The target was a DUF6292 domain-containing protein from Kutzneria, and the sequence used may be a single domain of it. Its site consisted of largely hydrophobic strand residues and the loops around them, and the binder was a 116-residue nanobody.

Target sequence: MNVDPDSLTARGLANYVVSVAAALRVPGHAVHHEVSELSSAYLALHRRSPVFPEMDLMLLWDERHGWSVALETAPADDPVVLAYLGGDVLAEADEVHRFVEDVIAGRCPGQPEAPTPLDHDQIEELVWRLAARAEDGLAA

Starting nanobody: QLQLVESGGGLVQAGGSMRLSCAASGTIANYVMGWHRQAPGKQRELVAKIWKTVTSYDDSVKGRFTISRDNTKNTVYLQMNSLKVEDTAVYYCAAGSVFNPPWDYWGQGTQVTVSS

Predicted starting complex, target first:
């Protein structure tokens, strides 16, 4: 999405990511987000998948595909996704928490394929939805 | 139903190399692919597995064996270098979910015999 870094939409994304991090008890220093042409977020998890127990997990978000759990790769390498949550890209924080716990437990949550990415009209709606969340986070 | 067919096994001298292939009857893109082996009188053990570009190896083969995949050919490979007599086994290709428990489909196996 092409928005100003100090816009209501940018604040809304920050607030949303913080709310998800809080639900997962991920500390602030392990949480990152970026507002850009393809906005994204990253949460470092102190958890591992039973299938690849030698690798840490990370929780990823992008504006087109929503949330996913991936294996932590080197910074120069592409992430290797285990599962996408699917559904709403602004899924409730409790739903994201359950999704992460299901991956860690070896259950089959979400889907292995990337969801159909949001189109232009859906990204325009997302911009509005995030702007609406800017006031909810100002109380923090 | 996904079918898996191994090939490339045979007799090799210790210190030698061998490449196993596993041809799948359909797309393998969304499966964890793995190689297992079973030596005489022993339990079948996982040797290597691959999910997309991420690989994992049993400690006994690290640095000697390399798993790889070619999604355009629906084929998985096991390159085995610096072979030891202890590597003598029937090698099986398997496919399964990225979640636990993983292995839904198995090949028939290919014999690898390492002589001194």
């Amino acid at each position: 999405m092409n928005v100003d870094p100090d816009s209501l939409t940018a604040r809304g994304l920050a607030n949303y990511v913080v709310s998800v991090a809080a639900a997962l008890r991920v500390p602030g220093h392990a949480v990152h987000h970026e507002v850009s042409e393809l906005s994204s977020a990253y949460l470092a998890l102190h958890r591992r998948s039973p299938v690849f127990p030698e690798m840490d997990l990370m929780l990823l978000w992008d504006e087109r595909h929503g949330w996913s759990v991936a294996l932590e790769t080197a910074p120069a390498d592409d992430p290797v996704v285990l599962a996408y949550l699917g559904g709403d890209v602004l899924a409730e924080a409790d739903e994201v928490h359950r999704f992460v716990e299901d991956v860690i437990a070896g259950r089959c949550p979400g889907q292995p394929e990337a969801p159909t990415p949001l189109d232009h009209d859906q990204i325009e709606e997302l911009v509005w939805r995030l702007a609406a969340r800017a006031e909810d986070g100002l109380a923090a | 139903q996904l079918q898996l067919v191994e090939s490339g096994g045979g007799l090799v001298q210790a210190g030698g190399s061998m490449r196993l292939s596993c041809a799948a009857s359909g797309t393998i893109a969304n499966y964890v692919m793995g190689w297992h082996r079973q030596a005489p009188g022993k339990q079948r053990e996982l040797v290597a597995k691959i999910w997309k570009t991420v690989t994992s190896y049993d400690d006994s083969v690290k640095g000697r064996f390399t798993i790889s995949r070619d999604n355009t050919k629906n084929t998985v490979y096991l390159q085995m270098n610096s072979l030891k007599v202890e590597d003598t086994a029937v090698y099986y290709c398997a496919a399964g979910s990225v979640f636990n428990p993983p292995w839904d489909y198995w090949g028939q196996g290919t014999q690898v015999t390492v002589s001194s």

All structures and effects on binding described here came from computer prediction, and none was measured at the bench. Residues are numbered sequentially along each chain, not by an antibody scheme. Each variant was made from, and compared with, the best design so far, called the working design.

The first swap, V98I, lengthened a CDR3 valine that rested on the target's Leu82. Predicted binding was essentially unchanged, and the swap was dropped. The variant could not be placed reliably on the target, so its contacts were unknown.

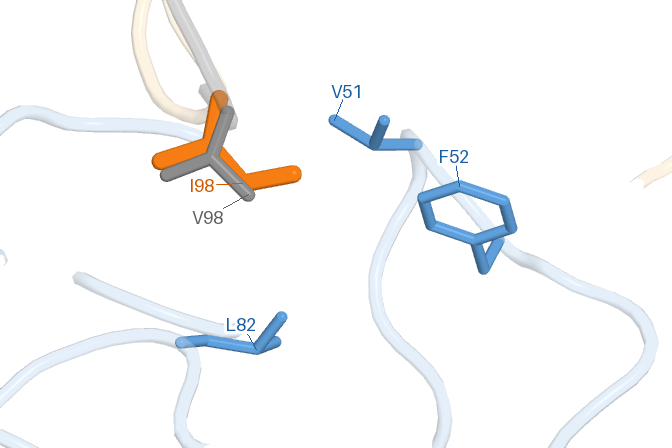
V98I beside target Val51, Phe52 and Leu82, with the old side chain gray, the new one orange and target residues blue. Here and below, any dashes link polar atoms that lie close in one sampled model; the text follows the consensus of the predictions, so the two can differ.

N30H replaced a CDR1 asparagine that lay against the target's Glu113 and hydrogen-bonded to it. The prediction was that it probably bound more weakly, so Asn30 stayed. The model was too uncertain to show whether histidine kept the bond.

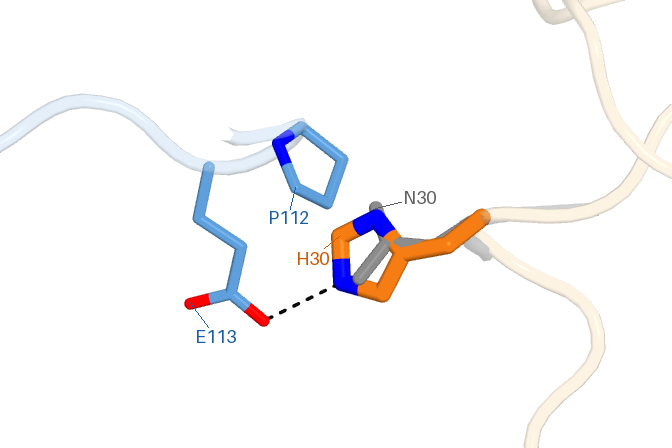
N30H with target Pro112 and Glu113.

S56L+V98M changed Ser56 in CDR2, which touched the target's Phe52 and hydrogen-bonded to its Glu54, along with the valine on target Leu82. The pair was predicted to destabilize the complex. No dependable pose emerged. Leucine cannot make serine's side-chain hydrogen bond, but either swap could have been responsible.

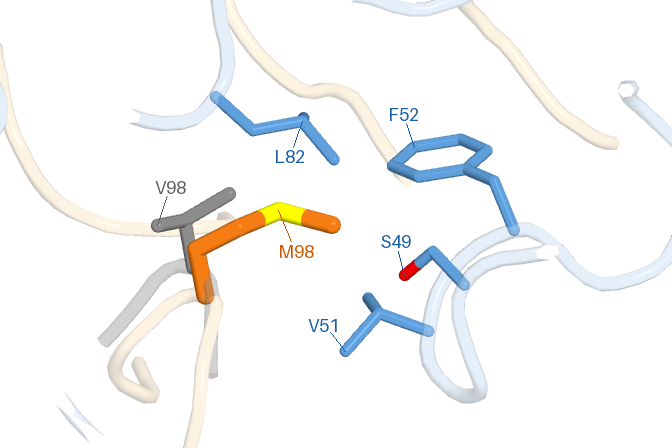
V98M with target Ser49, Val51, Phe52 and Leu82.

K52I removed a CDR2 lysine that leaned on the target's Val80 and hydrogen-bonded to the backbone of its Val81. This variant was predicted to bind more weakly. Its placement was uncertain, though the loss of a side chain able to donate a hydrogen bond was a plausible cause.

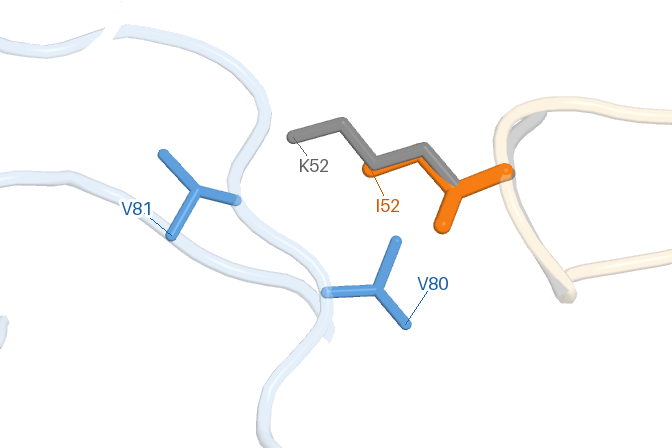
K52I, laid onto the earlier design's pose, with target Val80 and Val81.

N100G took away a CDR3 side chain that only grazed the target's Pro50, Val51 and Gly106. Predicted binding stayed level, and the starting sequence remained the working design. There was no trustworthy pose, but the result suggested that the asparagine contributed little.

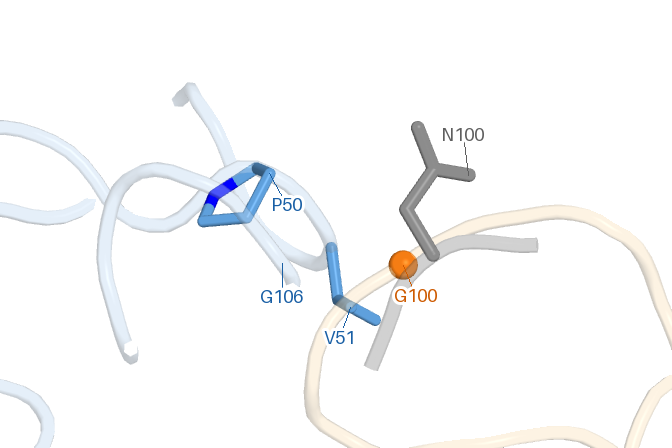
N100G with target Pro50, Val51 and Gly106.

W51Y exchanged a CDR2 tryptophan that sat on the target's Phe52 and hydrogen-bonded to the backbone of its Val81. The variant was predicted to bind far more tightly and became the working design. Tyr51 packed against target Phe52, Val80 and Leu82, while the binder's Asn100 gained a contact with target Gly106. The smaller ring probably fitted better between loop and strand.

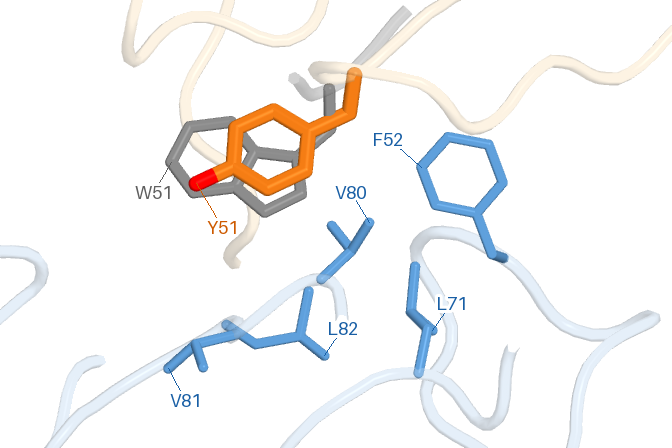
W51Y with target Phe52, Leu71, Val80, Val81 and Leu82.

P102E altered a CDR3 proline that had no lasting contact with the target. The swap was predicted to stabilize the complex and was carried forward. Glu102 made no steady contact either, but the binder's Phe99 gained target Leu82 and left Arg107, and its Asn100 left target Gly106. Removing the rigid proline may have let the loop settle differently, although no direct contact explained the gain.

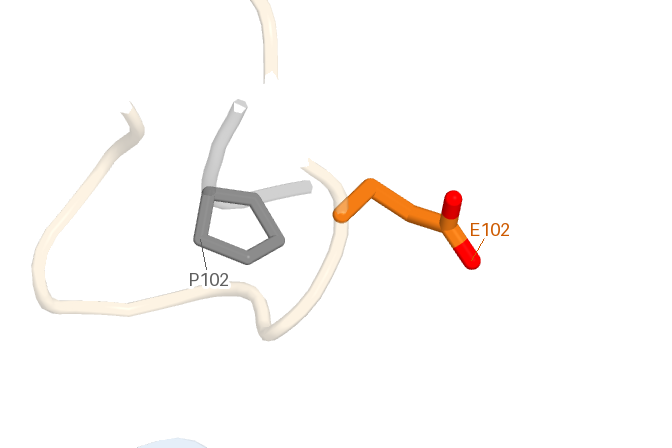
P102E, with no target residue near enough to be drawn.

N100T changed the asparagine, which now only brushed the target's Val51. It made no appreciable difference to predicted binding and was not kept. Thr100 met target Gly106 while the binder's Phe99 lost target Leu82, changes that may have offset each other.

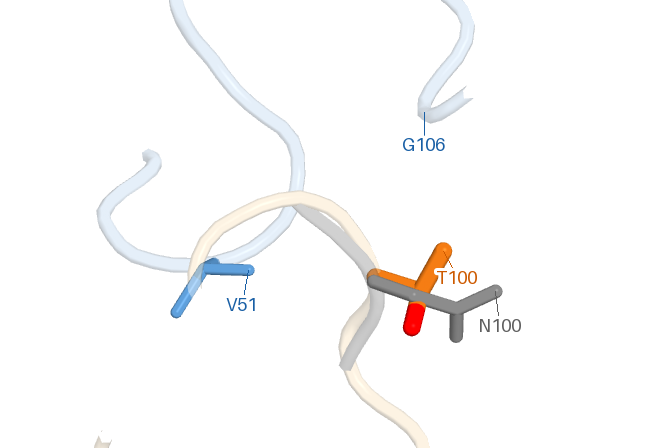
N100T with target Val51 and Gly106.

V98W put a large aromatic in place of the valine on target Leu82. Weaker binding was predicted. Trp98 reached the target's Leu82, Ala83, Pro109, Gln111 and Pro112, and neighboring binder residues picked up target Gly106 and Arg107. However, the binder's Phe99 lost target Leu82 and Ala83, and its Val32 lost target Val51. The bulky ring apparently displaced packing worth more than it added.

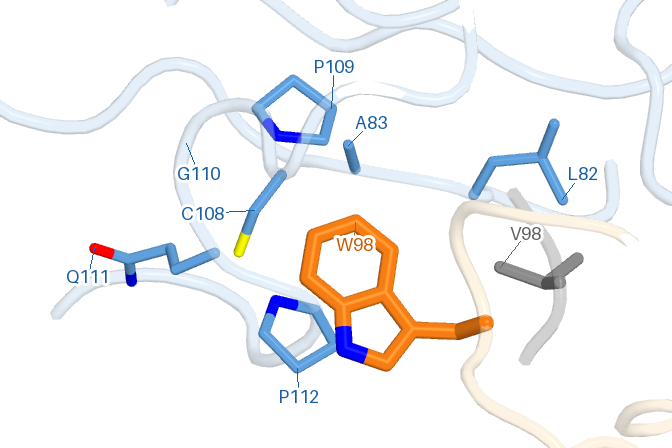
V98W with target Leu82, Ala83, Cys108, Pro109, Gly110, Gln111 and Pro112.

S56N+S97M replaced Ser56, which touched target Phe52 and bonded to Glu54, and Ser97 in CDR3, which skimmed target Val51 and Cys108. Together they were predicted to destabilize the complex severely. Asn56 kept the hydrogen bond but lost Phe52, and Met97 found no stable partner on the target. Lost packing or crowding could have mattered, and this variant could not separate the two swaps.

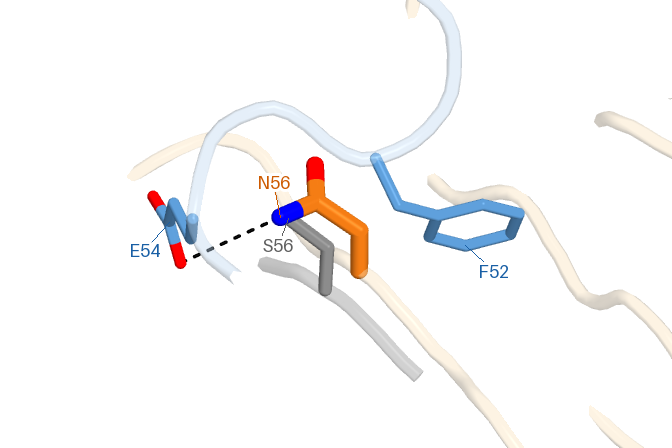
S56N with target Phe52 and Glu54.

V54M lengthened a CDR2 valine nestled among the target's Phe52, Met55, Leu71 and Val80. The variant was predicted to bind more weakly. Met54 touched the same residues, so the contacts did not explain the loss. A compact, branched side chain may suit this hydrophobic patch better than a long, flexible one.

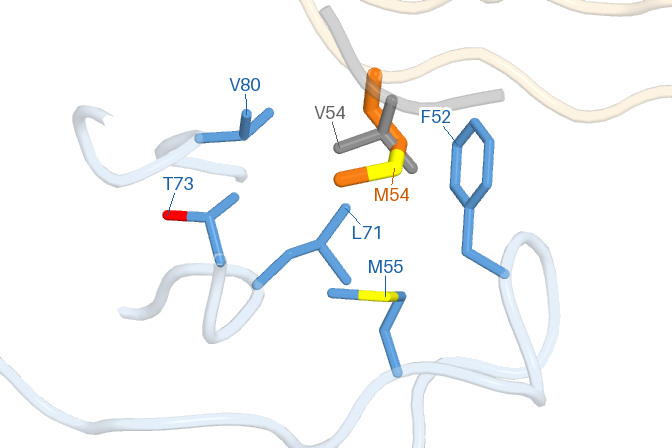
V54M with target Phe52, Met55, Leu71, Thr73 and Val80.

S97I changed only the serine lying at the edge of target Val51 and Cys108. Predicted binding was much weaker. Ile97 did pack against Cys108, so the cost may have come from added bulk or a missing hydroxyl disturbing the shape of CDR3.

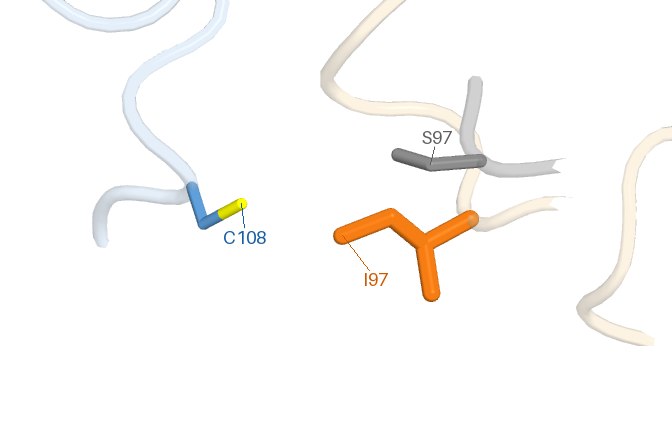
S97I with target Cys108.

F99G+P101L involved two CDR3 residues: Phe99, which lay across the target's Leu82, Ala83, Val103, Gly106, Cys108 and Pro109, and Pro101, which rested on its Pro50. The combination was predicted to destabilize the complex. Gly99 kept only glancing contacts, whereas Leu101 touched target Pro50 and Val51 and the binder's Asn100 gained target Cys108. Loss of the ring was the likelier cause, though neither swap was tried alone.

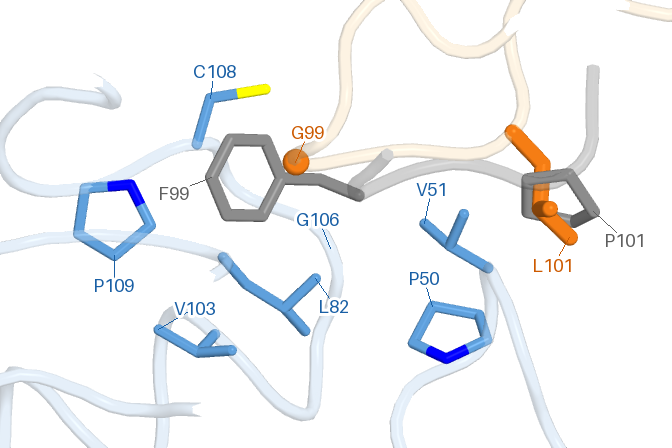
F99G+P101L with target Pro50, Val51, Leu82, Val103, Gly106, Cys108 and Pro109.

S97F placed an aromatic ring where the serine had lightly met target Val51 and Cys108. It was predicted to bind far more weakly. Phe97 held no consistent target contact. As with isoleucine, a larger, nonpolar side chain seemed poorly suited to this point in the loop.

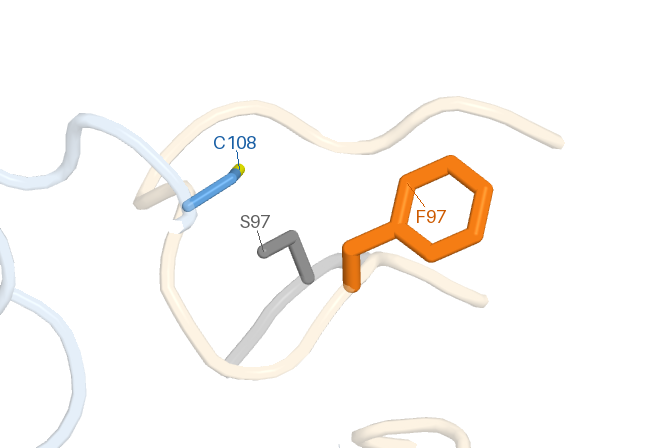
S97F with target Cys108.

N30H+V98I combined two earlier swaps, at the asparagine bonded to target Glu113 and the valine on target Leu82. The pair was predicted to bind more tightly and became the working design. His30 kept the hydrogen bond and packed against target Pro112 and Glu113. Ile98 spanned target Val51, Phe52 and Leu82, while the binder's Tyr51 gave up Leu82. Modestly larger side chains probably filled spare room. Neither swap had helped alone, but that was before W51Y and P102E, so the gain could have depended on the pairing or on the new background.

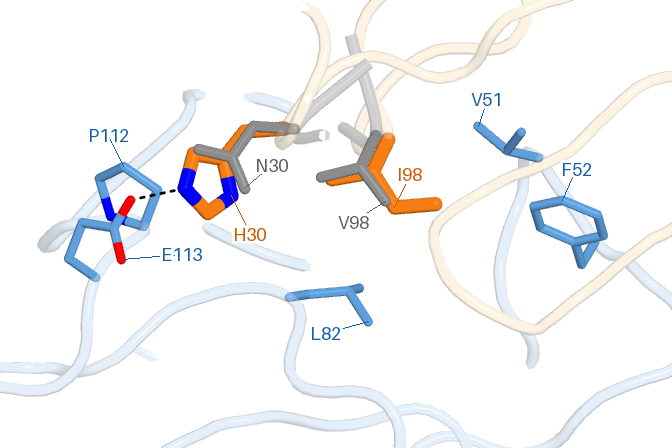
N30H+V98I with target Val51, Phe52, Leu82, Pro112 and Glu113.

Y51W+N100F replaced Tyr51, which by now packed against target Phe52 and Val80 and hydrogen-bonded to the Val81 backbone, and Asn100, which grazed target Val51 and Gly106. Strong destabilization of the complex was predicted. Trp51 retained only Phe52, Phe100 made just marginal contacts, and the binder's Phe99 lost target Leu82. This agreed with the earlier preference for tyrosine, although Phe100 may have shared the blame.

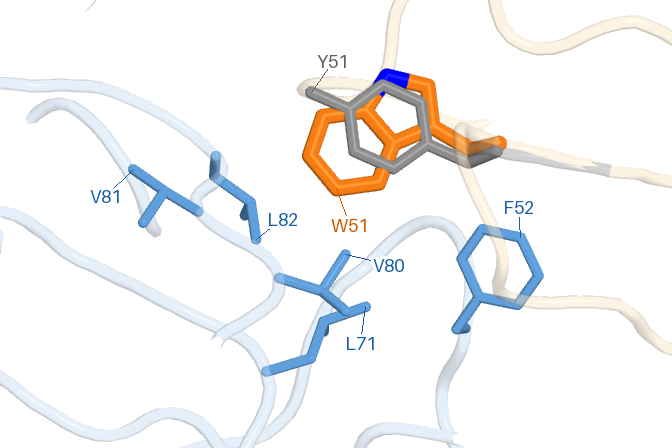
Y51W with target Phe52, Leu71, Val80, Val81 and Leu82.

F99Y added a hydroxyl to the ring covering the target's Leu82, Ala83, Val103, Gly106, Cys108 and Pro109. The variant was predicted to bind more weakly. Tyr99 hydrogen-bonded to the Leu82 backbone but lost Val103 and Pro109, and the binder's Tyr51 lost its bond to target Val81. Accommodating the hydroxyl probably shifted the ring from its hydrophobic seat.

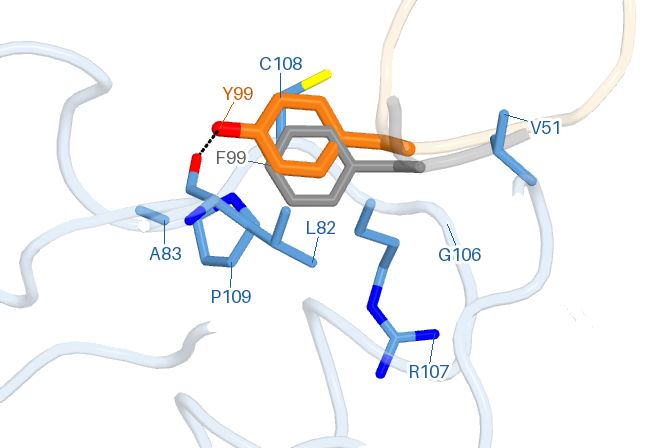
F99Y with target Val51, Leu82, Ala83, Gly106, Arg107, Cys108 and Pro109.

The best design overall carried N30H+W51Y+V98I+P102E. It was predicted to bind far more tightly than the starting nanobody, and its interface was modelled with confidence.

Final nanobody: QLQLVESGGGLVQAGGSMRLSCAASGTIAHYVMGWHRQAPGKQRELVAKIYKTVTSYDDSVKGRFTISRDNTKNTVYLQMNSLKVEDTAVYYCAAGSIFNPEWDYWGQGTQVTVSS

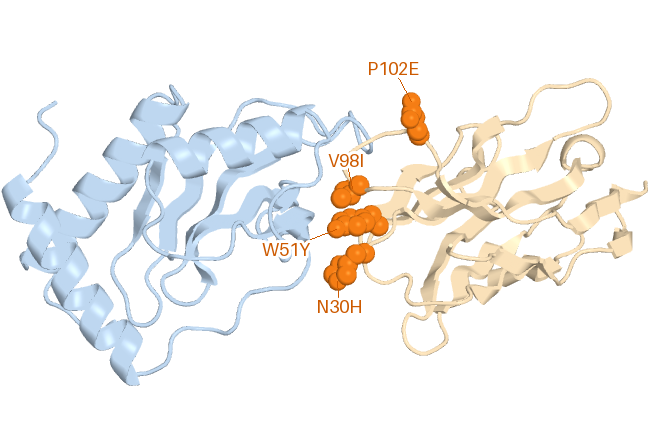
The whole final complex, with the target pale blue, the binder pale orange and the side chains that differ from the start as orange spheres.

The predictions favored a binder that covered the target's hydrophobic surface around Phe52, Val80 and Leu82 with closely fitted side chains. In CDR2 that meant tyrosine rather than tryptophan at position 51, the clearest single gain, and a compact valine at 54. Hydrogen bonds to the target's backbone accompanied this packing, from the binder's Lys49 to Val51 and from its Tyr51 and Lys52 to Val81. In CDR3 the predictions favored phenylalanine at 99 and a medium, branched residue at 98. Isoleucine there helped in the later design together with histidine at 30, which faced target Pro112 and Glu113. Glutamate was preferred to proline at binder position 102 despite making no steady contact, while glycine or threonine at 100 changed little.

The predictions disfavored larger hydrophobic residues in place of the binder's Ser97 most consistently, and also tryptophan at 98, methionine at 54, isoleucine at 52 and tyrosine at 99. Swaps at binder Ser56 fared poorly but were only tried in pairs. Extra contacts or a new hydrogen bond did not improve predicted binding when they came at the expense of Phe99's packing.